Editing a minibinder against a bacterial DUF1579 protein

The starting design was a 74-residue minibinder that sat with two helices against its target, a bacterial DUF1579 domain-containing protein. The structures and binding effects described here may be plausible, but all were computed and none measured.

Target sequence: MTKNENTSSMHMSRPQPDPALSRLEKLVGTWELKGRTLNSKEDNISGWSTFEWLPGEFFLQIRGEITFKGVRSQSVEIISYDPTSQAFPSNVYSDMSGNVLPYEWDVQGNIVTHWTKGAKYTGTLSEDGNTLDGGWRPDEGAEVTDGAAYDATMTRVQDRK

Starting binder: GLRLEIRAPDADDDQFRQLERLLYDALDHFERRAAADGDDDDADEEVADDIEAFAWFLARQFMVSIVVRVVREQ

In silico complex, binder last:
């Protein structure tokens, strides 16, 4: 009985990712997170995240974990590009609910912003690309104390192979 | 002990029960941490701040509005 393997003979013209997605490349990698709520003198937030292109490079995946005073949450986020709006929408899938949580991103030079209803992150990448310093703030007019807002520093982790 | 006054008007009944459970579990957790830290006389204020921070996180997870107050019961 003879079998033919024919997968290598297919020729397909593949679409290329929008060039705008290259603005996300500087985020790729694994990061350790440390931070604090604004009313704390000590770090009370920790975590990690891994930014990784999915096959085809149309989507950037973020897997991560954040812990606040022993309360842990894990999530996956998928970022895409919408050429109509020229924006980077994303969806977050958290271990705290079954909801698909919509966010948006923007990256301009070393300034990284992303947001959802009620909250916005703004951060700045260092010149060497190894540190992202930023924080989350509630939207203007929200009923939130300083304890809800927080700052966080992400530091790139070098991975061996 | 400490009690929570929780308002989440755009949550349905099942969501509200889940939020209430999560917030009371967090209250218990943060109270135990504050007690283990010993003799700070602002422990109730610290717990209240931590609950408010956690409620803000949950509001985003459930896509609802949450207002929480921590109240000491007699």
């Amino acid at each position: 009985m003879t079998k033919n393997e024919n997968t290598s003979s297919m020729h397909m013209s593949r679409p290329q990712p929008d060039p705008a997605l290259s603005r996300l490349e500087k985020l790729v990698g694994t990061w350790e997170l440390k931070g604090r709520t604004l009313n704390s003198k000590e770090d009370n937030i920790s975590g990690w995240s891994t930014f990784e292109w999915l096959p085809g490079e149309f989507f950037l995946q973020i897997r991560g974990e954040i812990t606040f005073k022993g309360v842990r949450s894990q999530s996956v986020e998928i970022i895409s590009y919408d050429p109509t709006s020229q924006a980077f929408p994303s969806n977050v899938y958290s271990d705290m609910s079954g909801n698909v949580l919509p966010y948006e991103w923007d990256v301009q030079g070393n300034i990284v912003t992303h947001w959802t209803k009620g909250a916005k992150y703004t951060g700045t990448l260092s010149e060497d690309g190894n540190t992202l310093d930023g924080g989350w703030r509630p939207d203007e007019g929200a009923e939130v104390t300083d304890g809800a807002a927080y700052d966080a520093t992400m530091t790139r982790v070098q991975d061996r192979k | 002990g400490l009690r929570l006054e929780i308002r989440a008007p755009d949550a349905d009944d099942d969501q509200f029960r889940q939020l209430e459970r999560l917030l009371y579990d967090a209250l218990d957790h943060f109270e135990r941490r504050a007690a283990a830290d010993g003799d700070d006389d602002d422990a109730d204020e610290e717990v209240a701040d931590d609950i408010e921070a956690f409620a803000w996180f949950l509001a985003r997870q459930f896509m609802v509005s949450i207002v929480v107050r921590v109240v000491r019961e007699q």

On the binder's first helix, His29, Phe30 and Arg33 met the target stretch from Phe68 to Val71. From the second helix, Glu46 and Asp50 formed salt bridges with target Lys69, while Trp56 lay among target residues including Ala119, Trp136 and Pro138. Further along, binder Phe57, Gln61, Phe62 and Met63 gathered around the target's Met96 loop. Each mutant was made from, and compared with, the best binder so far, called the template.

The first mutant, p.Arg33Asp, was a poorer predicted binder. Arg33 had rested against target Lys69 and hydrogen-bonded to its backbone, whereas the short aspartate hardly reached it. The starting design remained the template.

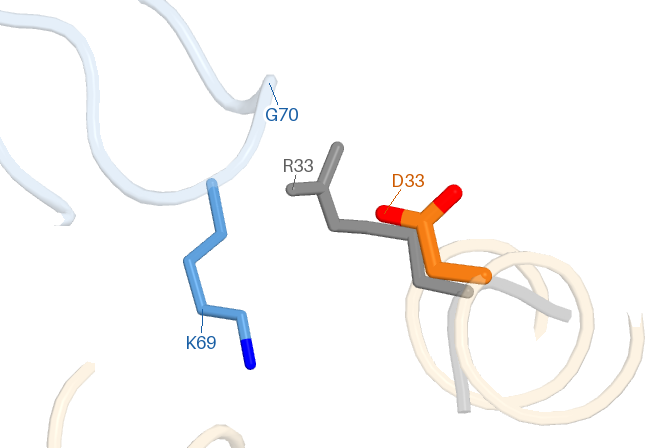
The p.Arg33Asp edit beside target Lys69 and Gly70, with the old side chain in gray, the new one in orange and target residues in blue. Here and below, any dashes link polar atoms that lie close in one sampled model; a bond that most other predictions lack is treated as absent in the text.

With p.His29Arg + p.Asp50Thr, predicted binding was greatly reduced. Binder His29 had hydrogen-bonded to the backbone of target Lys69, and Asp50 had paired with that lysine's charge, which threonine cannot do. The mutant could not be placed reliably on the target, so its new contacts and each edit's share of the loss were unknown.

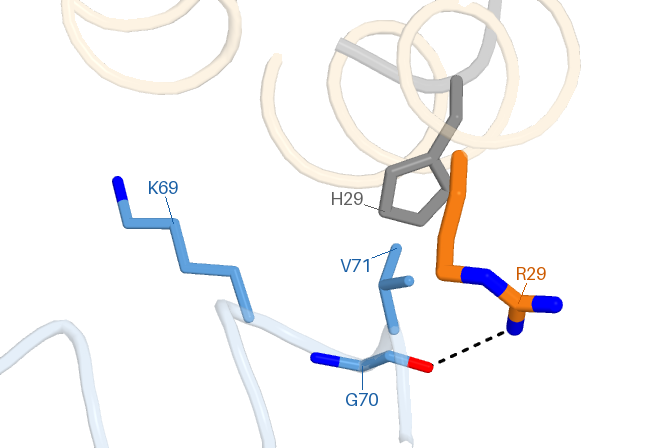
The p.His29Arg edit with target Lys69, Gly70 and Val71.

The pair p.Leu22Arg + p.Trp56Phe left predicted binding essentially unchanged and was not adopted. On the first helix, Arg22 gained a hydrogen bond to the backbone of target Met96, where leucine had made no lasting contact. Phe56 kept part of the tryptophan's site but lost target Trp136 and Val144. Elsewhere, binder Asp10 gained a salt bridge to target Lys117, and binder Asp49 lost its hydrogen bond to target Asn39. Gains and losses may have cancelled.

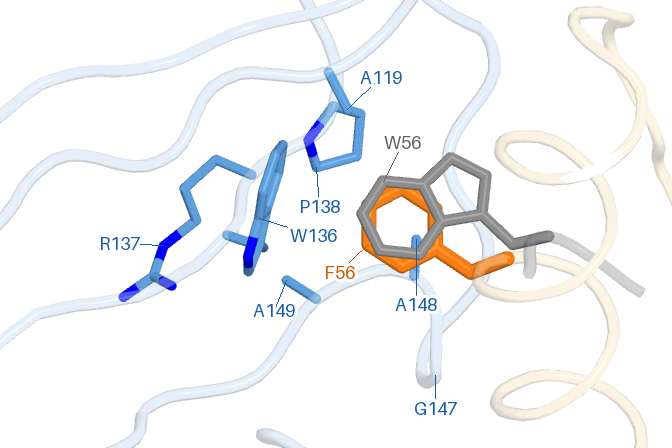
The p.Trp56Phe edit among target residues including Ala119, Trp136, Arg137 and Pro138.

The mutant p.His29Leu + p.Arg33Asp was expected to be a weaker binder. Leu29 still touched target Gly70, and this time Asp33 formed a salt bridge with target Lys69, but neither kept its predecessor's hydrogen bond to the lysine's backbone. The bond from binder Asp49 to target Asn39 also went. A new charge pair was apparently too little compensation.

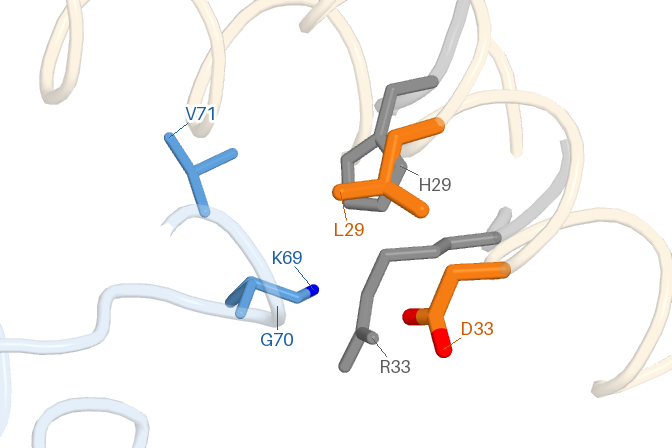
The p.His29Leu + p.Arg33Asp edits near target Lys69, Gly70 and Val71.

With p.Asp12Ser + p.Glu52Asn, predicted binding was improved, and this mutant became the template. Binder position 12, in a loop, had no consistent target contact before or after. On the second helix, Glu52 had hydrogen-bonded to target Thr145, while Asn52 only brushed target Thr145 and Ala148. These contacts did not explain the gain. Removing negative charge from an acidic binder may have helped, but neither edit was tested alone.

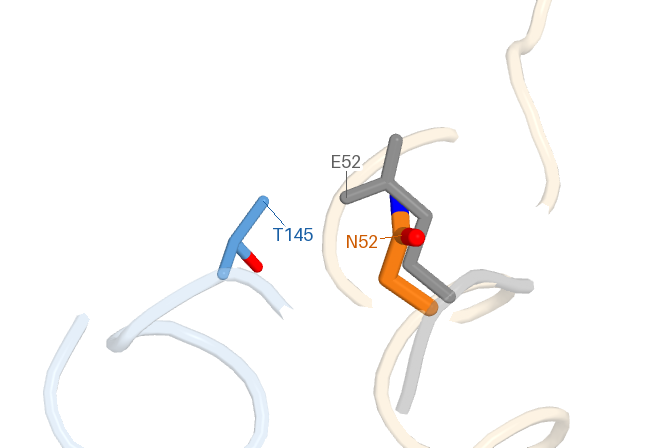
The p.Glu52Asn edit next to target Thr145.

Combining p.Gln15Asp + p.Trp56Phe gave a poorer predicted binder. Asp15, on the first helix, grazed target Asn99, where glutamine had made no regular contact. Phe56 held on to target Ala119, Pro138 and Ala148 but gave up Trp136, Arg137 and Val144. Binder Gln61 and Met63 also lost their contacts with target Asn99, so either edit could have contributed.

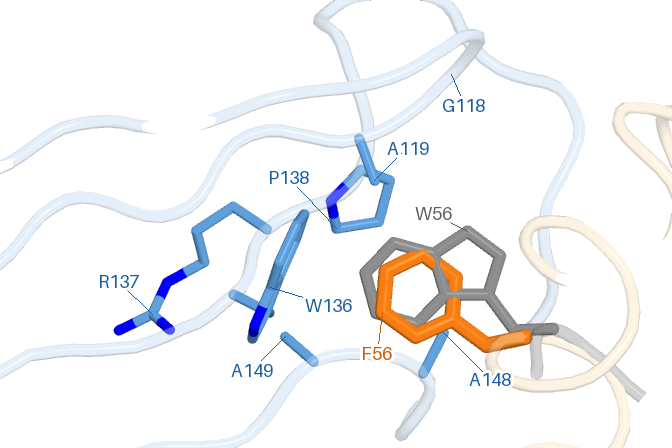
The p.Trp56Phe edit with target residues including Gly118, Ala119, Trp136 and Ala148.

The single edit p.Met63Gly made a much poorer predicted binder. Met63, in the loop after the second helix, had lain against target Asn99 and Leu101. Glycine offered only a backbone hydrogen bond to Asn99. The binder shifted, gaining some contacts through its second helix while its first loosened from target Phe68 and Lys69. This suggested that methionine's long, nonpolar side chain helped seat the whole binder, although glycine's flexibility could also have mattered.

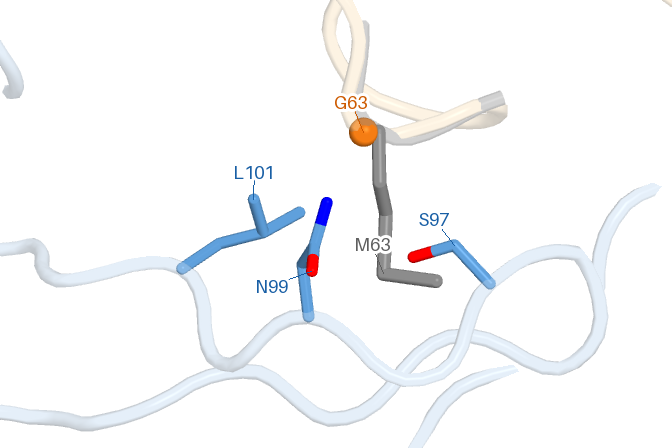
The p.Met63Gly edit near target Ser97, Asn99 and Leu101, with the old binder overlaid on the new pose.

The mutant p.Arg33Leu was a better predicted binder and took over as the template, retaining Ser12 and Asn52. Leucine gave up arginine's hydrogen bond to the backbone of target Lys69 but still leaned against that residue. Aspartate had lost the same bond with the opposite outcome, so nonpolar contact probably mattered more here. Lysine has a hydrocarbon stem beneath its charged tip, and leucine can lie along it without bringing another positive charge close.

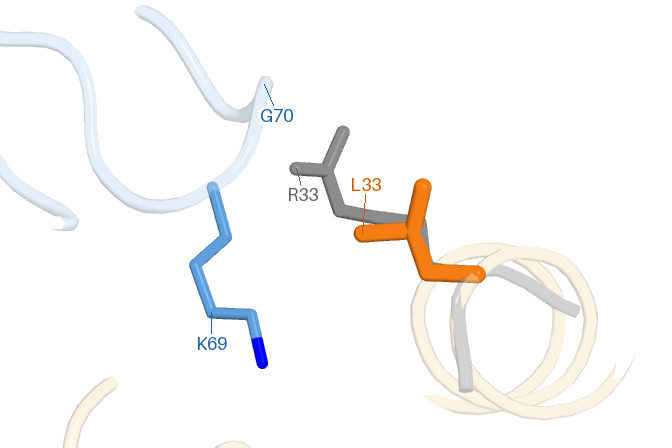
The p.Arg33Leu edit beside target Lys69 and Gly70.

On its own, p.Trp56Phe reduced predicted binding. The smaller ring reached target Ala119, Pro138 and Ala148, but no longer Trp136, Arg137, Val144 or Ala149. Binder Arg60 settled against target Ala119 and Trp136 without making up the difference. With the edit isolated, the likely explanation was that tryptophan's broad double ring covered this largely nonpolar patch more fully. It also hinted that Arg22 had offset a cost in the earlier pairing.

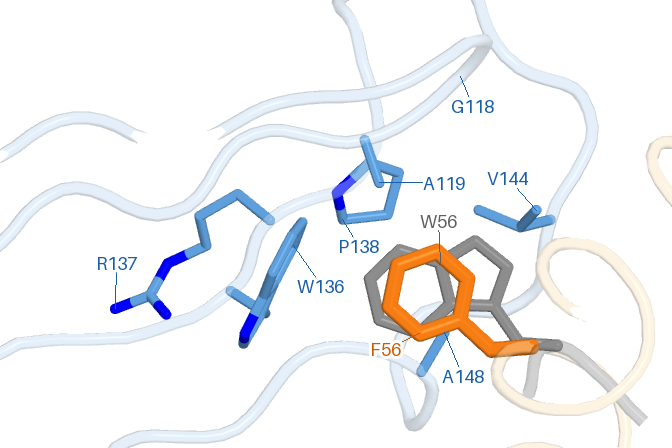
The p.Trp56Phe edit among target residues including Trp136, Arg137, Pro138 and Val144.

Next, p.Gln15Asp + p.Glu20Arg was expected to be a weaker binder. Neither of these first-helix positions had been in steady touch with the target. Afterward, Asp15 skimmed target Asn99, Arg20 still had no partner there, and binder Leu22 picked up target Met96. The contacts offered no clear reason for the decline.

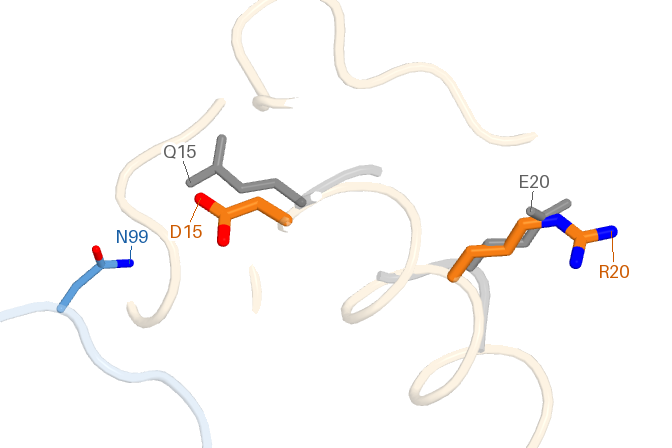
The p.Gln15Asp + p.Glu20Arg edits with target Asn99.

For p.Gln61Met, predicted binding was reduced. Near the end of the second helix, Gln61 had hydrogen-bonded to target Ser94, touched Met96 and made backbone hydrogen bonds with Ser97 and Asn99. Methionine preserved only the Met96 and Ser97 interactions, and binder Phe57 traded target Ser73 and Met96 for Phe68 and Tyr150. Glutamine and methionine are similar in size, so the polar amide seemed to be what suited this spot.

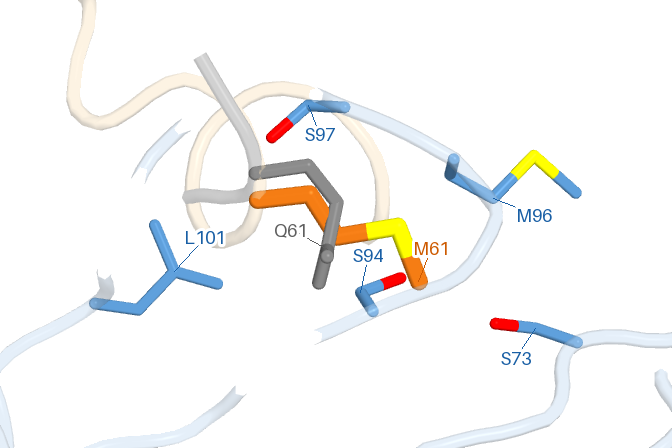
The p.Gln61Met edit with target Ser73, Ser94, Met96, Ser97 and Leu101.

The mutant p.Asp49Ile + p.Arg60Gln was a far poorer predicted binder. Both positions lay on the second helix. Asp49 had hydrogen-bonded to target Asn39, which the nonpolar isoleucine scarcely met. Arg60 had made only glancing contact with target Leu101, Tyr103, Thr116 and Ala119, while Gln60 sat against Ala119. The missing hydrogen bond was a possible cause, but an earlier mutant had lost it at no net cost, and the two edits could not be separated.

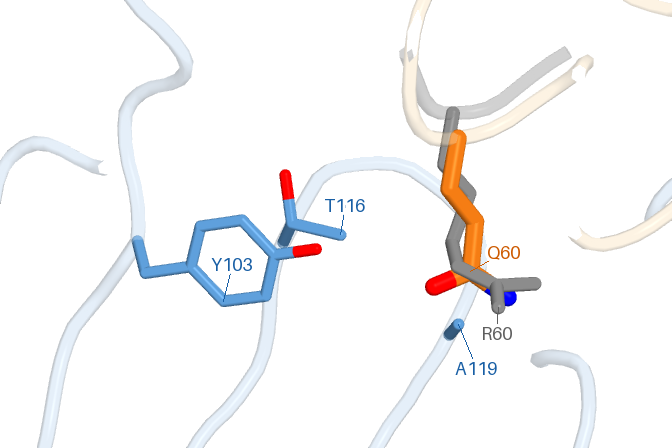
The p.Arg60Gln edit near target Tyr103, Thr116 and Ala119.

With p.Asp39Ala + p.Trp56Phe, the design was expected to be a weaker binder. Binder position 39, in a loop, made no sustained target contact as either residue. Phe56 again let go of target Trp136, Arg137, Val144 and Ala149. Although a salt bridge appeared between binder Asp10 and target Lys117, the result resembled that of p.Trp56Phe alone, pointing to the smaller ring.

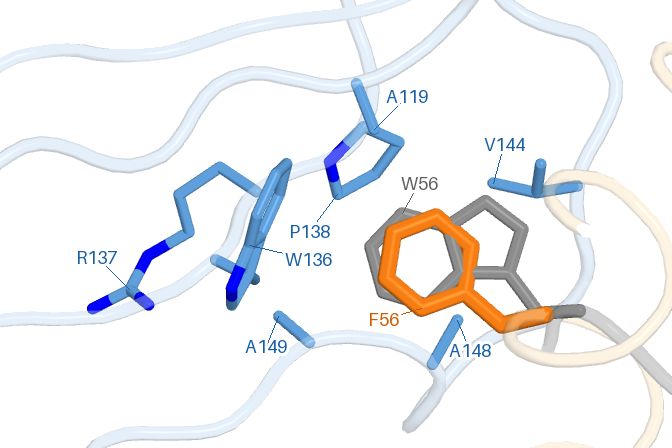
The p.Trp56Phe edit with target residues including Ala119, Trp136, Val144 and Ala149.

The edit p.Asp50Glu sharply reduced predicted binding. Glutamate kept the salt bridge to target Lys69 but lost aspartate's contact with target Phe68. Nearby, binder Phe30 also came off Phe68, and binder Leu33 came off Lys69. The charge was the same, so the extra methylene group probably disturbed a closely fitted cluster. Even a conservative substitution can be costly where several side chains share the same partners.

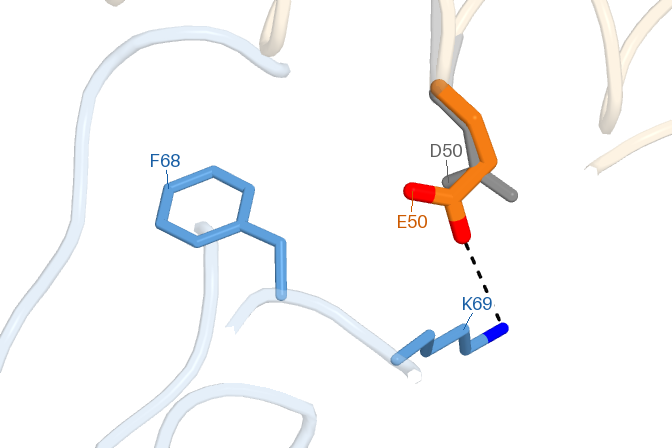
The p.Asp50Glu edit beside target Phe68 and Lys69.

The mutant p.Phe57Leu was expected to be a much weaker binder. From the second helix, Phe57 had pressed against target Ser73 and Met96, while leucine found no stable contact with the target. Being hydrophobic was apparently not enough without the reach and flat face of the aromatic ring.

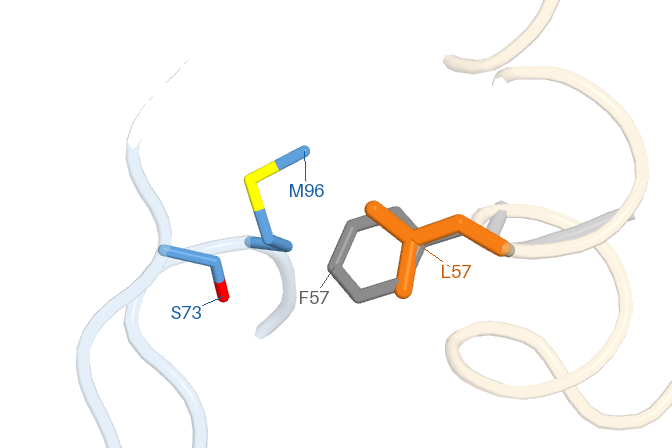
The p.Phe57Leu edit with target Ser73 and Met96.

Together, p.Phe30Met + p.Gln61Met produced a much poorer predicted binder. On the first helix, Met30 kept target Phe68 but lost Val71. Met61 touched target Met96 and Leu101 with none of glutamine's hydrogen bonds, and binder Phe57 again left target Ser73 and Met96. The drop exceeded that of p.Gln61Met alone, suggesting that the Phe30 ring mattered too, at least in this combination.

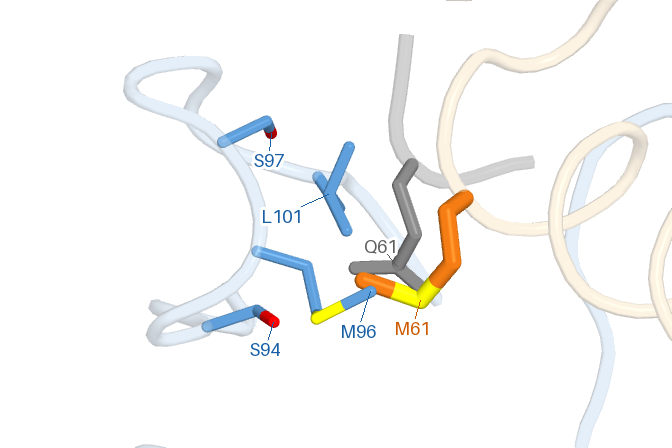
The p.Gln61Met edit near target Ser94, Met96, Ser97 and Leu101.

The best design overall was the template carrying p.Asp12Ser + p.Arg33Leu + p.Glu52Asn. It was a better predicted binder than the starting design, and its interface was modelled with confidence.

Final binder: GLRLEIRAPDASDDQFRQLERLLYDALDHFERLAAADGDDDDADEEVADDINAFAWFLARQFMVSIVVRVVREQ

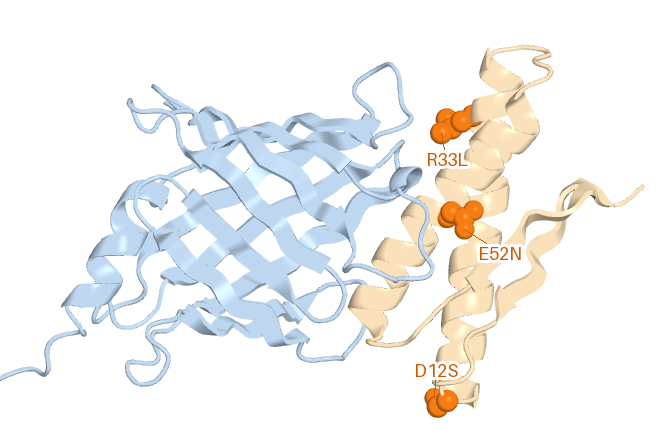
The whole final complex, with the target in pale blue, the binder in pale orange and the side chains changed by p.Asp12Ser + p.Arg33Leu + p.Glu52Asn as orange spheres.

For this target, the predictions favored large aromatic side chains on the binder's second helix: tryptophan at 56 for the patch around target Trp136 and Pro138, and phenylalanine at 57 for target Ser73 and Met96. Beside them, they favored a hydrogen-bonding glutamine at 61 facing target Ser94, and a substantial nonpolar side chain, methionine, at 63 against target Asn99 and Leu101. Around target Phe68 to Val71, the preferred binder had a short acid at 50, an aromatic ring at 30 and a nonpolar leucine at 33. It also retained the polar contacts of His29, Glu46 and Asp49, whose individual worth was not tested, and carried neutral Ser12 and Asn52, which were supported only as a pair.

The predictions argued against shrinking binder positions 56, 57 or 63, replacing the amide at 61 with a nonpolar chain, putting aspartate at 33, or lengthening the acid at 50. Near target Lys69 in particular, they appeared to favor a close fit over simply supplying an opposite charge.